Antibody Fv variants against an ArsR family transcriptional regulator

Target, a bacterial ArsR family transcriptional regulator: MAKLNDQTLEHVAQRFKILGEPMRLRLLACLQQGERCVQDLVSETGAGQANVSKHLSLMISHGILGRRKEGLHVYYFIADDSVYDLCDLVCESIAEKAEGVQRLFSQAGG

Starting Fv, with its heavy chain (HC) and light chain (LC) each numbered sequentially: VH: EVQLVQSGAEVKKPGESLKISCKGSGYTFDLSNIGWVRQMPGKGLEWMGIIFIGTSDTRYSPSFQGQVTISADKSITTAYLQWSSLKASDTAMYYCARSDHRRPYMFDHWGQGTLVTVSS VL: DIVMTQTPLSSPVTLGQPASISCRSSQSFAGSMRGNLFYWLQQRPGQPPRLLIYEISKRLSGVPDRFSGSGAGTDFTLKISRVEAEDVGVYYCMQGVQYPLTFGGGTKVEIK

A model of the two together, with the target as the first chain:
Amino acid sequence: MAKLNDQTLEHVAQRFKILGEPMRLRLLACLQQGERCVQDLVSETGAGQANVSKHLSLMISHGILGRRKEGLHVYYFIADDSVYDLCDLVCESIAEKAEGVQRLFSQAGG
Amino acid sequence: EVQLVQSGAEVKKPGESLKISCKGSGYTFDLSNIGWVRQMPGKGLEWMGIIFIGTSDTRYSPSFQGQVTISADKSITTAYLQWSSLKASDTAMYYCARSDHRRPYMFDHWGQGTLVTVSS
Amino acid sequence: DIVMTQTPLSSPVTLGQPASISCRSSQSFAGSMRGNLFYWLQQRPGQPPRLLIYEISKRLSGVPDRFSGSGAGTDFTLKISRVEAEDVGVYYCMQGVQYPLTFGGGTKVEIK
């Protein structure tokens, strides 16, 4: 998808909407370290199981996550790891701006 | 006891194919991953790629993309590293390392290494 | 690619003395969701690599407590509080923050 057009605009906007939810970002942060079952994610986030399951289902339906059965457990995993590249880009930008402001005040105080 | 046992040393000529193996035991293979690392004589470590056993997904370092094939056979708990046409520059020690699926880059067990020598 | 630069290249140490190994990444990990995917490995002469530290500072089971990892941002350190003869070898840092996974160039610890 090299350029935005009417056919792709809605798909791109939807991806940003999916990532624009703190709970889903928290779940992605857990999953960036490896596969997790729902019980792991509940324990790691402190959120309710129904809430976790809802957000996982949404991310599966949009191709961000996948799932597989192994034994008695269902494991969720990242199917599209480009989401981390996007999140890292945004986080780096925010940190750089915060770091620049910190240096400004440190120099003024100094 | 977690063990990774690699196939024996190989002496090959340029242009020959090769498939080396890494057999895991003492753990659930499908809840794990196998990474491959090259160490050229007298040099450091280079990550070549990883196979996520549970999903069969593979990721390669750009330096090795298209140069090698990483695969696995779950039925015999074995991962493979394969060349279709070896070069003299492929002479190196090759390590496999496993990780748990919950921490895929935490390579907590390593094979003994397979020395591959490619010379005319 | 994230370049991992280790210093010193070689660290000759008297038995029982401390050693300190530095690893600097070409990109800060402070803003990354994967920023704790940082590791230290040991390779003794003639042996495969061995994982020592994961998540910047956590020791793998069976690793002596004389090994400690620390760091943030771009700067990471492995310390050996009292070097023993068995600690001779090459130490590598590794990052899992961004594909491809990359190693530092290695630091050789040897007894002088």
């Amino acid at each position: 998808m090299a350029k935005l057009n009417d056919q792709t605009l809605e798909h791109v906007a939807q991806r940003f909407k999916i990532l624009g939810e703190p709970m889903r970002l928290r779940l992605l942060a857990c999953l960036q370290q490896g596969e997790r079952c729902v019980q792991d994610l509940v324990s790691e986030t402190g959120a309710g199981q129904a809430n976790v399951s809802k957000h996982l289902s949404l991310m599966i339906s949009h191709g961000i996550l996948g799932r597989r059965k192994e034994g008695l457990h269902v494991y969720y995993f990242i199917a599209d790891d480009s989401v981390y590249d996007l999140c890292d880009l945004v986080c780096e930008s925010i940190a750089e701006k915060a770091e620049g402001v910190q240096r400004l005040f440190s120099q003024a105080g100094g | 006891e977690v063990q990774l046992v690699q196939s024996g040393a190989e002496v090959k000529k340029p242009g020959e194919s090769l498939k080396i193996s890494c057999k895991g035991s003492g753990y659930t293979f499908d809840l794990s991953n196998i990474g491959w690392v090259r160490q050229m004589p007298g040099k450091g470590l280079e990550w070549m790629g990883i196979i996520f056993i549970g999903t069969s997904d593979t990721r390669y370092s750009p330096s090795f993309q298209g140069q090698v094939t990483i695969s696995a056979d779950k039925s015999i708990t074995t991962a493979y590293l394969q060349w279709s046409s070896l070069k003299a520059s492929d002479t190196a020690m090759y390590y496999c390392a496993r990780s748990d699926h919950r921490r895929p880059y935490m390579f907590d067990h390593w094979g003994q290494g397979t020395l591959v020598t490619v010379s005319s | 690619d994230i370049v991992m630069t280790q210093t010193p290249l070689s660290s000759p140490v008297t038995l029982g003395q401390p050693a300190s190994i530095s690893c600097r990444s070409s990109q800060s990990f402070a803003g990354s969701m994967r920023g704790n995917l940082f590791y230290w490995l040991q390779q003794r002469p003639g042996q495969p690599p061995r994982l020592l530290i994961y998540e910047i500072s956590k020791r793998l089971s069976g690793v002596p407590d004389r090994f400690s990892g620390s760091g943030a941002g771009t700067d990471f350190t492995l310390k050996i509080s009292r070097v023993e003869a068995e600690d001779v070898g090459v130490y590598y840092c590794m990052q899992g923050v961004q594909y491809p996974l990359t190693f530092g160039g290695g630091t050789k610890v040897e007894i002088k």

All structures and effects on binding described here are computed, and none has been measured.

1. HC Thr55→Arg, in CDR-H2, is predicted to boost binding over the starting design. The threonine rests against target Phe77. Arginine keeps that contact and also reaches target Glu35 to form a salt bridge, so its advantage probably comes from pairing a long nonpolar stem with a positive tip. This design becomes the incumbent, on which the next is built.

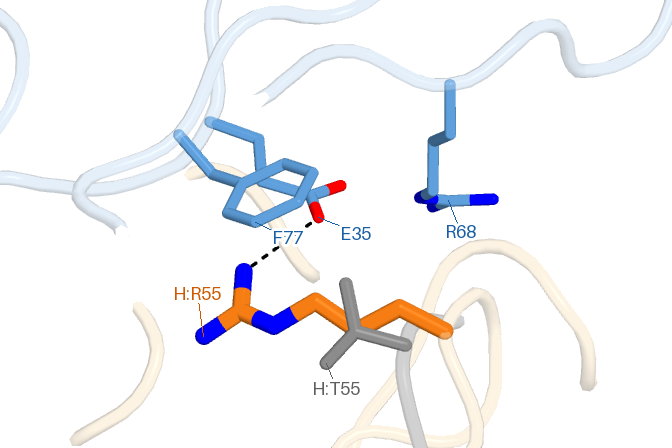
HC Thr55→Arg, with the old side chain in gray, the new one in orange, and target Glu35, Arg68 and Phe77 in blue. Only one of the repeated predictions is pictured each time, with dashes for its possible hydrogen bonds; only those that persist from model to model count as bonds in the text.

2. HC Gly54→Tyr, also in CDR-H2, comes out behind the incumbent in the prediction. Glycine only grazes target Arg68, whereas tyrosine lies against both Arg68 and Glu35. Meanwhile HC Arg55 loses its salt bridge, and HC Asp30 loses its backbone hydrogen bond to target Arg68. The ring appears to displace more useful contacts than it adds, and glycine stays.

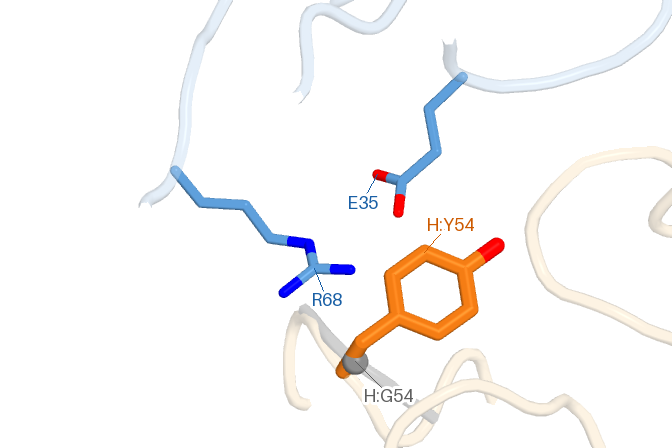
HC Gly54→Tyr beside target Glu35 and Arg68.

3. With HC Asp30→Thr, in CDR-H1, the design comes out ahead in the prediction. Aspartate places a negative charge close to target Glu70. Threonine hydrogen-bonds to that glutamate and preserves the backbone bond to target Arg68. Exchanging a repulsion for a neutral hydrogen-bond donor is the likely benefit, and the mutation is carried forward.

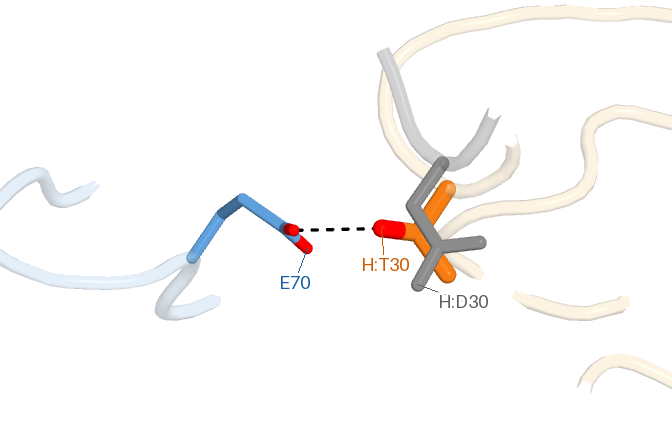
HC Asp30→Thr next to target Glu70.

4. HC Pro104→Asn, in CDR-H3, is predicted to diminish binding sharply. Proline sits against target Gly34, while asparagine leans on target Gln33. HC His101 also loses its side-chain hydrogen bond to target Glu35, and LC Met33 its backbone bond to target Gln32. Proline restricts the backbone and may hold the loop in a shape that fits this surface. It is retained.

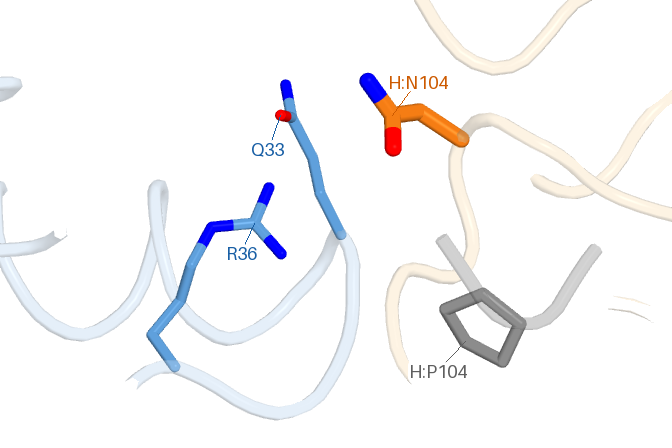
HC Pro104→Asn near target Gln33 and Arg36, with the old binder laid onto the new pose.

5. The pair HC Arg55→Glu / LC Ser32→Arg falls behind in the prediction. HC Glu55 still touches target Phe77, but a like-charge approach to Glu35 replaces the salt bridge. In CDR-L1, the new arginine forms a salt bridge with target Asp88, where serine makes a hydrogen bond. The HC charge reversal is the more plausible cause, although the pair does not separate the effects. Neither mutation is kept.

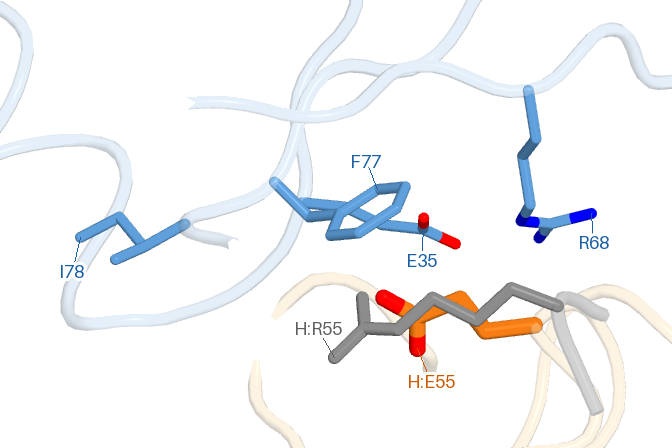
HC Arg55→Glu with target Glu35, Arg68, Phe77 and Ile78.

6. HC Arg103→His / LC Gln98→Arg is predicted to boost binding. HC position 103, in CDR-H3, only skims the target with either side chain. In CDR-L3, glutamine has no steady partner, whereas arginine forms a salt bridge with Asp88 on a target helix. LC Met33 also shifts its backbone hydrogen bonding from target Gln32 and Asp88 to Gln33. The new charge pair could explain the gain, but neither mutation is tested alone. Both join the incumbent.

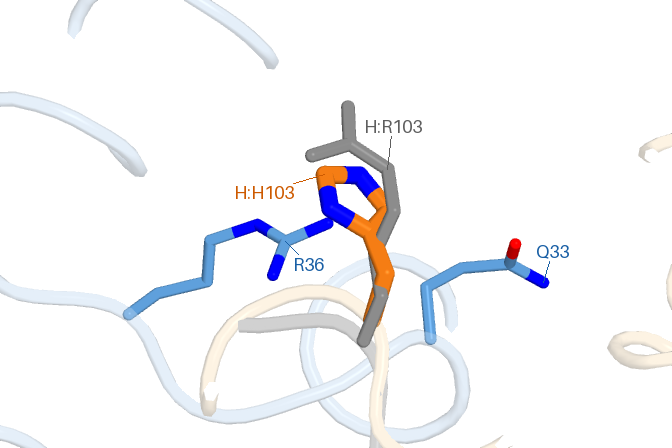
HC Arg103→His near target Gln33 and Arg36.

7. LC Arg34→Leu, in CDR-L1, comes out behind in the prediction. Arginine lies along target Gln32 and Tyr84, hydrogen-bonds to Gln32 and pairs with Asp88. Leucine preserves the packing but can make neither polar interaction, and LC Met33 and LC Asn36 lose their hydrogen bonds to target Gln33. Nonpolar contact alone seems insufficient here, so arginine stays.

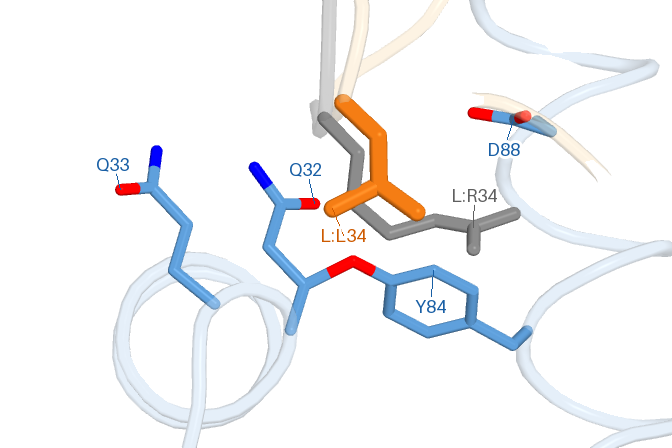
LC Arg34→Leu among target Gln32, Gln33, Tyr84 and Asp88.

8. HC Arg55→Asp / HC Arg102→His lands far behind the incumbent in the prediction. The short aspartate gives up the salt bridge to target Glu35 and most of the contact with Phe77. In CDR-H3, histidine keeps the backbone bond to target Arg36 but offers Asp40 a hydrogen bond in place of a salt bridge. Removing positive partners from both acidic residues probably accounts for the drop, in unknown proportions. Both arginines remain.

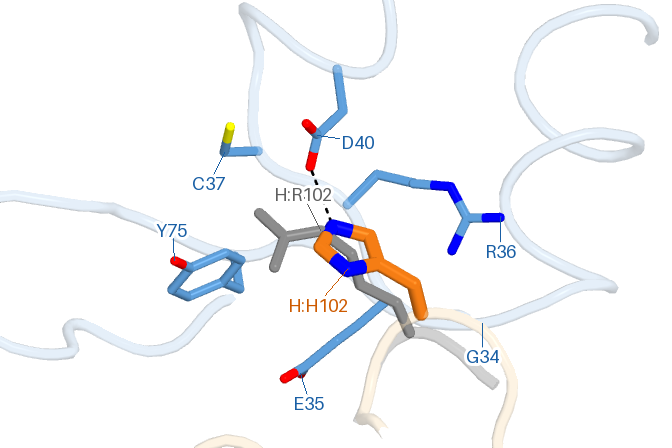
HC Arg102→His with target Gly34, Glu35, Arg36, Cys37, Asp40 and Tyr75.

9. HC His101→Lys, in CDR-H3, is predicted to diminish binding greatly. Lysine retains the backbone-to-backbone hydrogen bond with target Glu35 and still lies against Glu35 and Tyr75. The side-chain hydrogen bond to Glu35 disappears, as does the contact between HC Leu31 and target Tyr75. These modest changes do not readily explain so large a loss; a full positive charge may be poorly accommodated here. The incumbent stands.

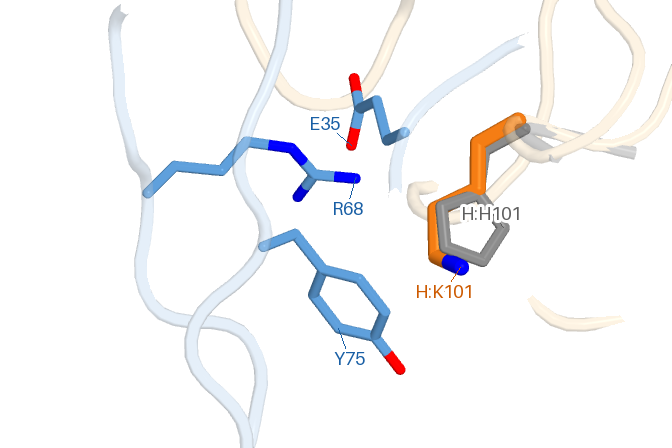
HC His101→Lys amid target Glu35, Arg68 and Tyr75.

10. For LC Arg34→His, the prediction is diminished binding. Histidine still touches and hydrogen-bonds to target Gln32, but it no longer engages Tyr84 or Asp88, and LC Ser32 loses its own bond to that aspartate. Leucine and histidine both forfeit the salt bridge, which suggests that the position needs arginine's reach and charge. The mutation is dropped.

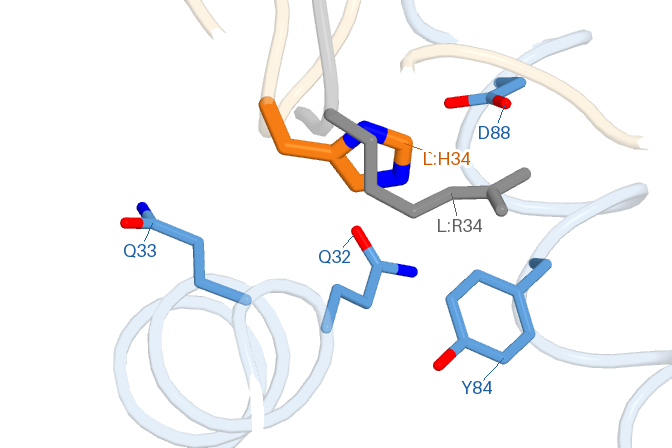
LC Arg34→His with target Gln32, Gln33, Tyr84 and Asp88.

11. HC Leu31→Asn / HC His101→Lys comes out far behind in the prediction. In CDR-H1, leucine spans target Glu70 and Tyr75, while asparagine touches only Glu70. Lysine again lacks the side-chain bond to target Glu35, and here it sits close to the like charge of target Arg68. Because lysine alone produces a large predicted loss, the cost of the asparagine cannot be judged. Neither is carried forward.

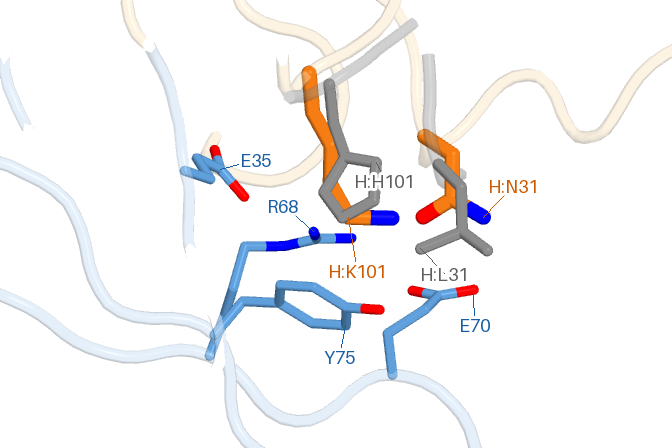
HC Leu31→Asn / HC His101→Lys near target Glu35, Arg68, Glu70 and Tyr75.

12. HC His103→Ser leaves predicted binding about unchanged. Histidine brushes target Gln33 and Arg36, and serine only Gln33. The side chain seems to matter little, which indirectly points to LC Arg98 as the useful part of design 6. The incumbent keeps histidine.

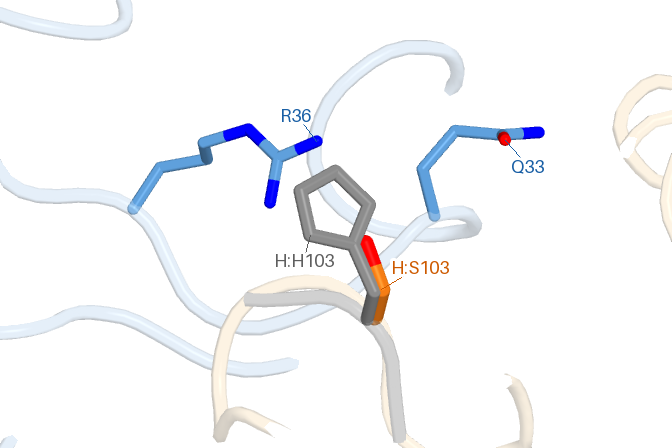
HC His103→Ser beside target Gln33 and Arg36.

13. LC Asn36→Asp, in CDR-L1, is predicted to diminish binding. Asparagine hydrogen-bonds to target Gln33, whereas aspartate makes only glancing contact. The side chains are nearly the same size, so the loss probably reflects replacing an amide, which can donate a hydrogen bond, with a charged carboxylate, which cannot. Asparagine is kept.

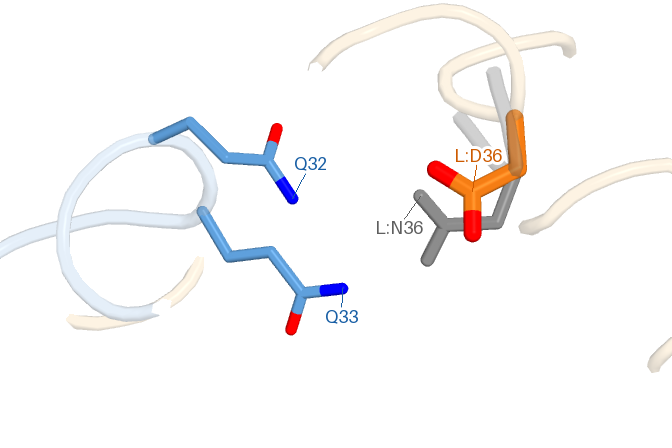
LC Asn36→Asp next to target Gln32 and Gln33.

14. HC Arg55→Val trails the incumbent in the prediction. Valine maintains contact with target Phe77 but cannot pair with Glu35, and a new salt bridge between LC Arg98 and target Glu92 does not make up the difference. Like threonine, glutamate and aspartate here, valine lacks the positive tip that appears to set arginine apart. It is not adopted.

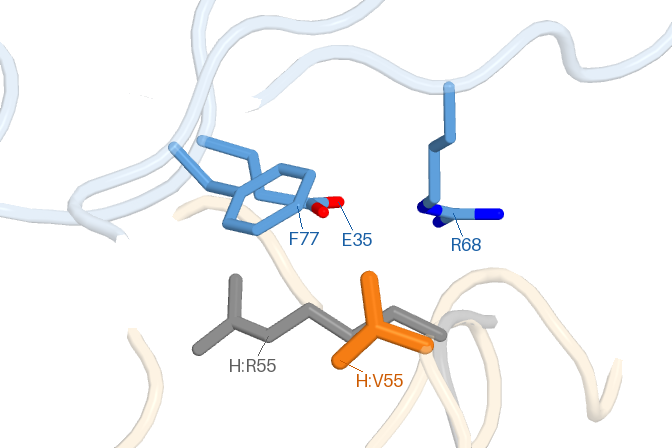
HC Arg55→Val with target Glu35, Arg68 and Phe77.

15. With HC His101→Leu, the design comes out about level in the prediction. Leucine keeps the backbone bond to target Glu35 and nestles against Glu35 and Tyr75, while HC Arg102 gains packing contact with target Asp40. Leucine lacks histidine's side-chain hydrogen bond just as lysine does, so that bond looks dispensable, and charge is the likelier source of lysine's penalty. The incumbent is unchanged.

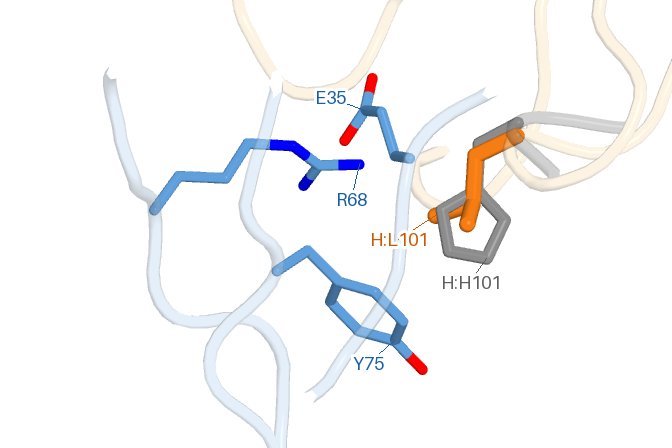
HC His101→Leu among target Glu35, Arg68 and Tyr75.

The best of the series is design 6, which carries HC Asp30→Thr / HC Thr55→Arg / HC Arg103→His / LC Gln98→Arg. It comes out far ahead of the starting design in the prediction, and its interface is modelled with confidence.

Final sequence: VH: EVQLVQSGAEVKKPGESLKISCKGSGYTFTLSNIGWVRQMPGKGLEWMGIIFIGRSDTRYSPSFQGQVTISADKSITTAYLQWSSLKASDTAMYYCARSDHRHPYMFDHWGQGTLVTVSS VL: DIVMTQTPLSSPVTLGQPASISCRSSQSFAGSMRGNLFYWLQQRPGQPPRLLIYEISKRLSGVPDRFSGSGAGTDFTLKISRVEAEDVGVYYCMQGVRYPLTFGGGTKVEIK

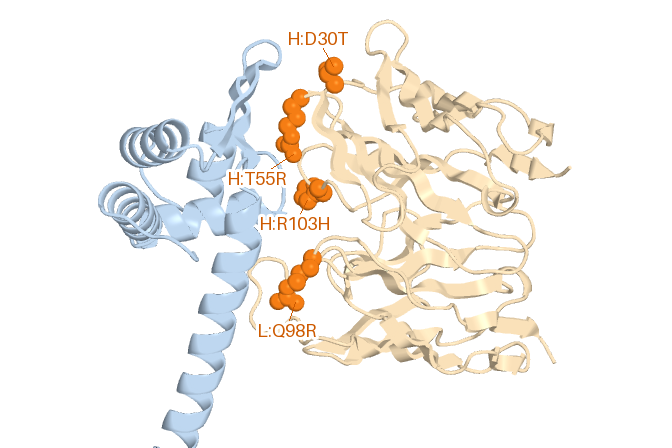
The whole final complex, with the target in pale blue, the binder in pale orange, and side chains that differ from the start as orange spheres.

Against this target, the predictions favor arginines placed opposite acidic residues. The clearest cases are HC Arg55, which pairs with target Glu35 while touching Phe77, and LC Arg34, which pairs with target Asp88 while lying along Gln32 and Tyr84. LC Arg98 facing target Asp88 and HC Arg102 facing target Asp40 fit the pattern, though their support comes from paired mutations. HC Arg59 pairs with target Asp81 but is never varied.

Elsewhere the predictions favor neutral side chains: threonine at HC 30 to hydrogen-bond with target Glu70, asparagine at LC 36 for target Gln33, and histidine or leucine at HC 101 against target Glu35 and Tyr75. They also favor keeping HC Gly54 and HC Pro104, probably for space and loop shape, while HC 103 accepts histidine or serine about equally. The choices to avoid are acidic residues at HC 30, HC 55 and LC 36, shorter uncharged replacements for HC Arg55 and LC Arg34, a bulky ring at HC 54, and lysine at HC 101, where target Arg68 is nearby.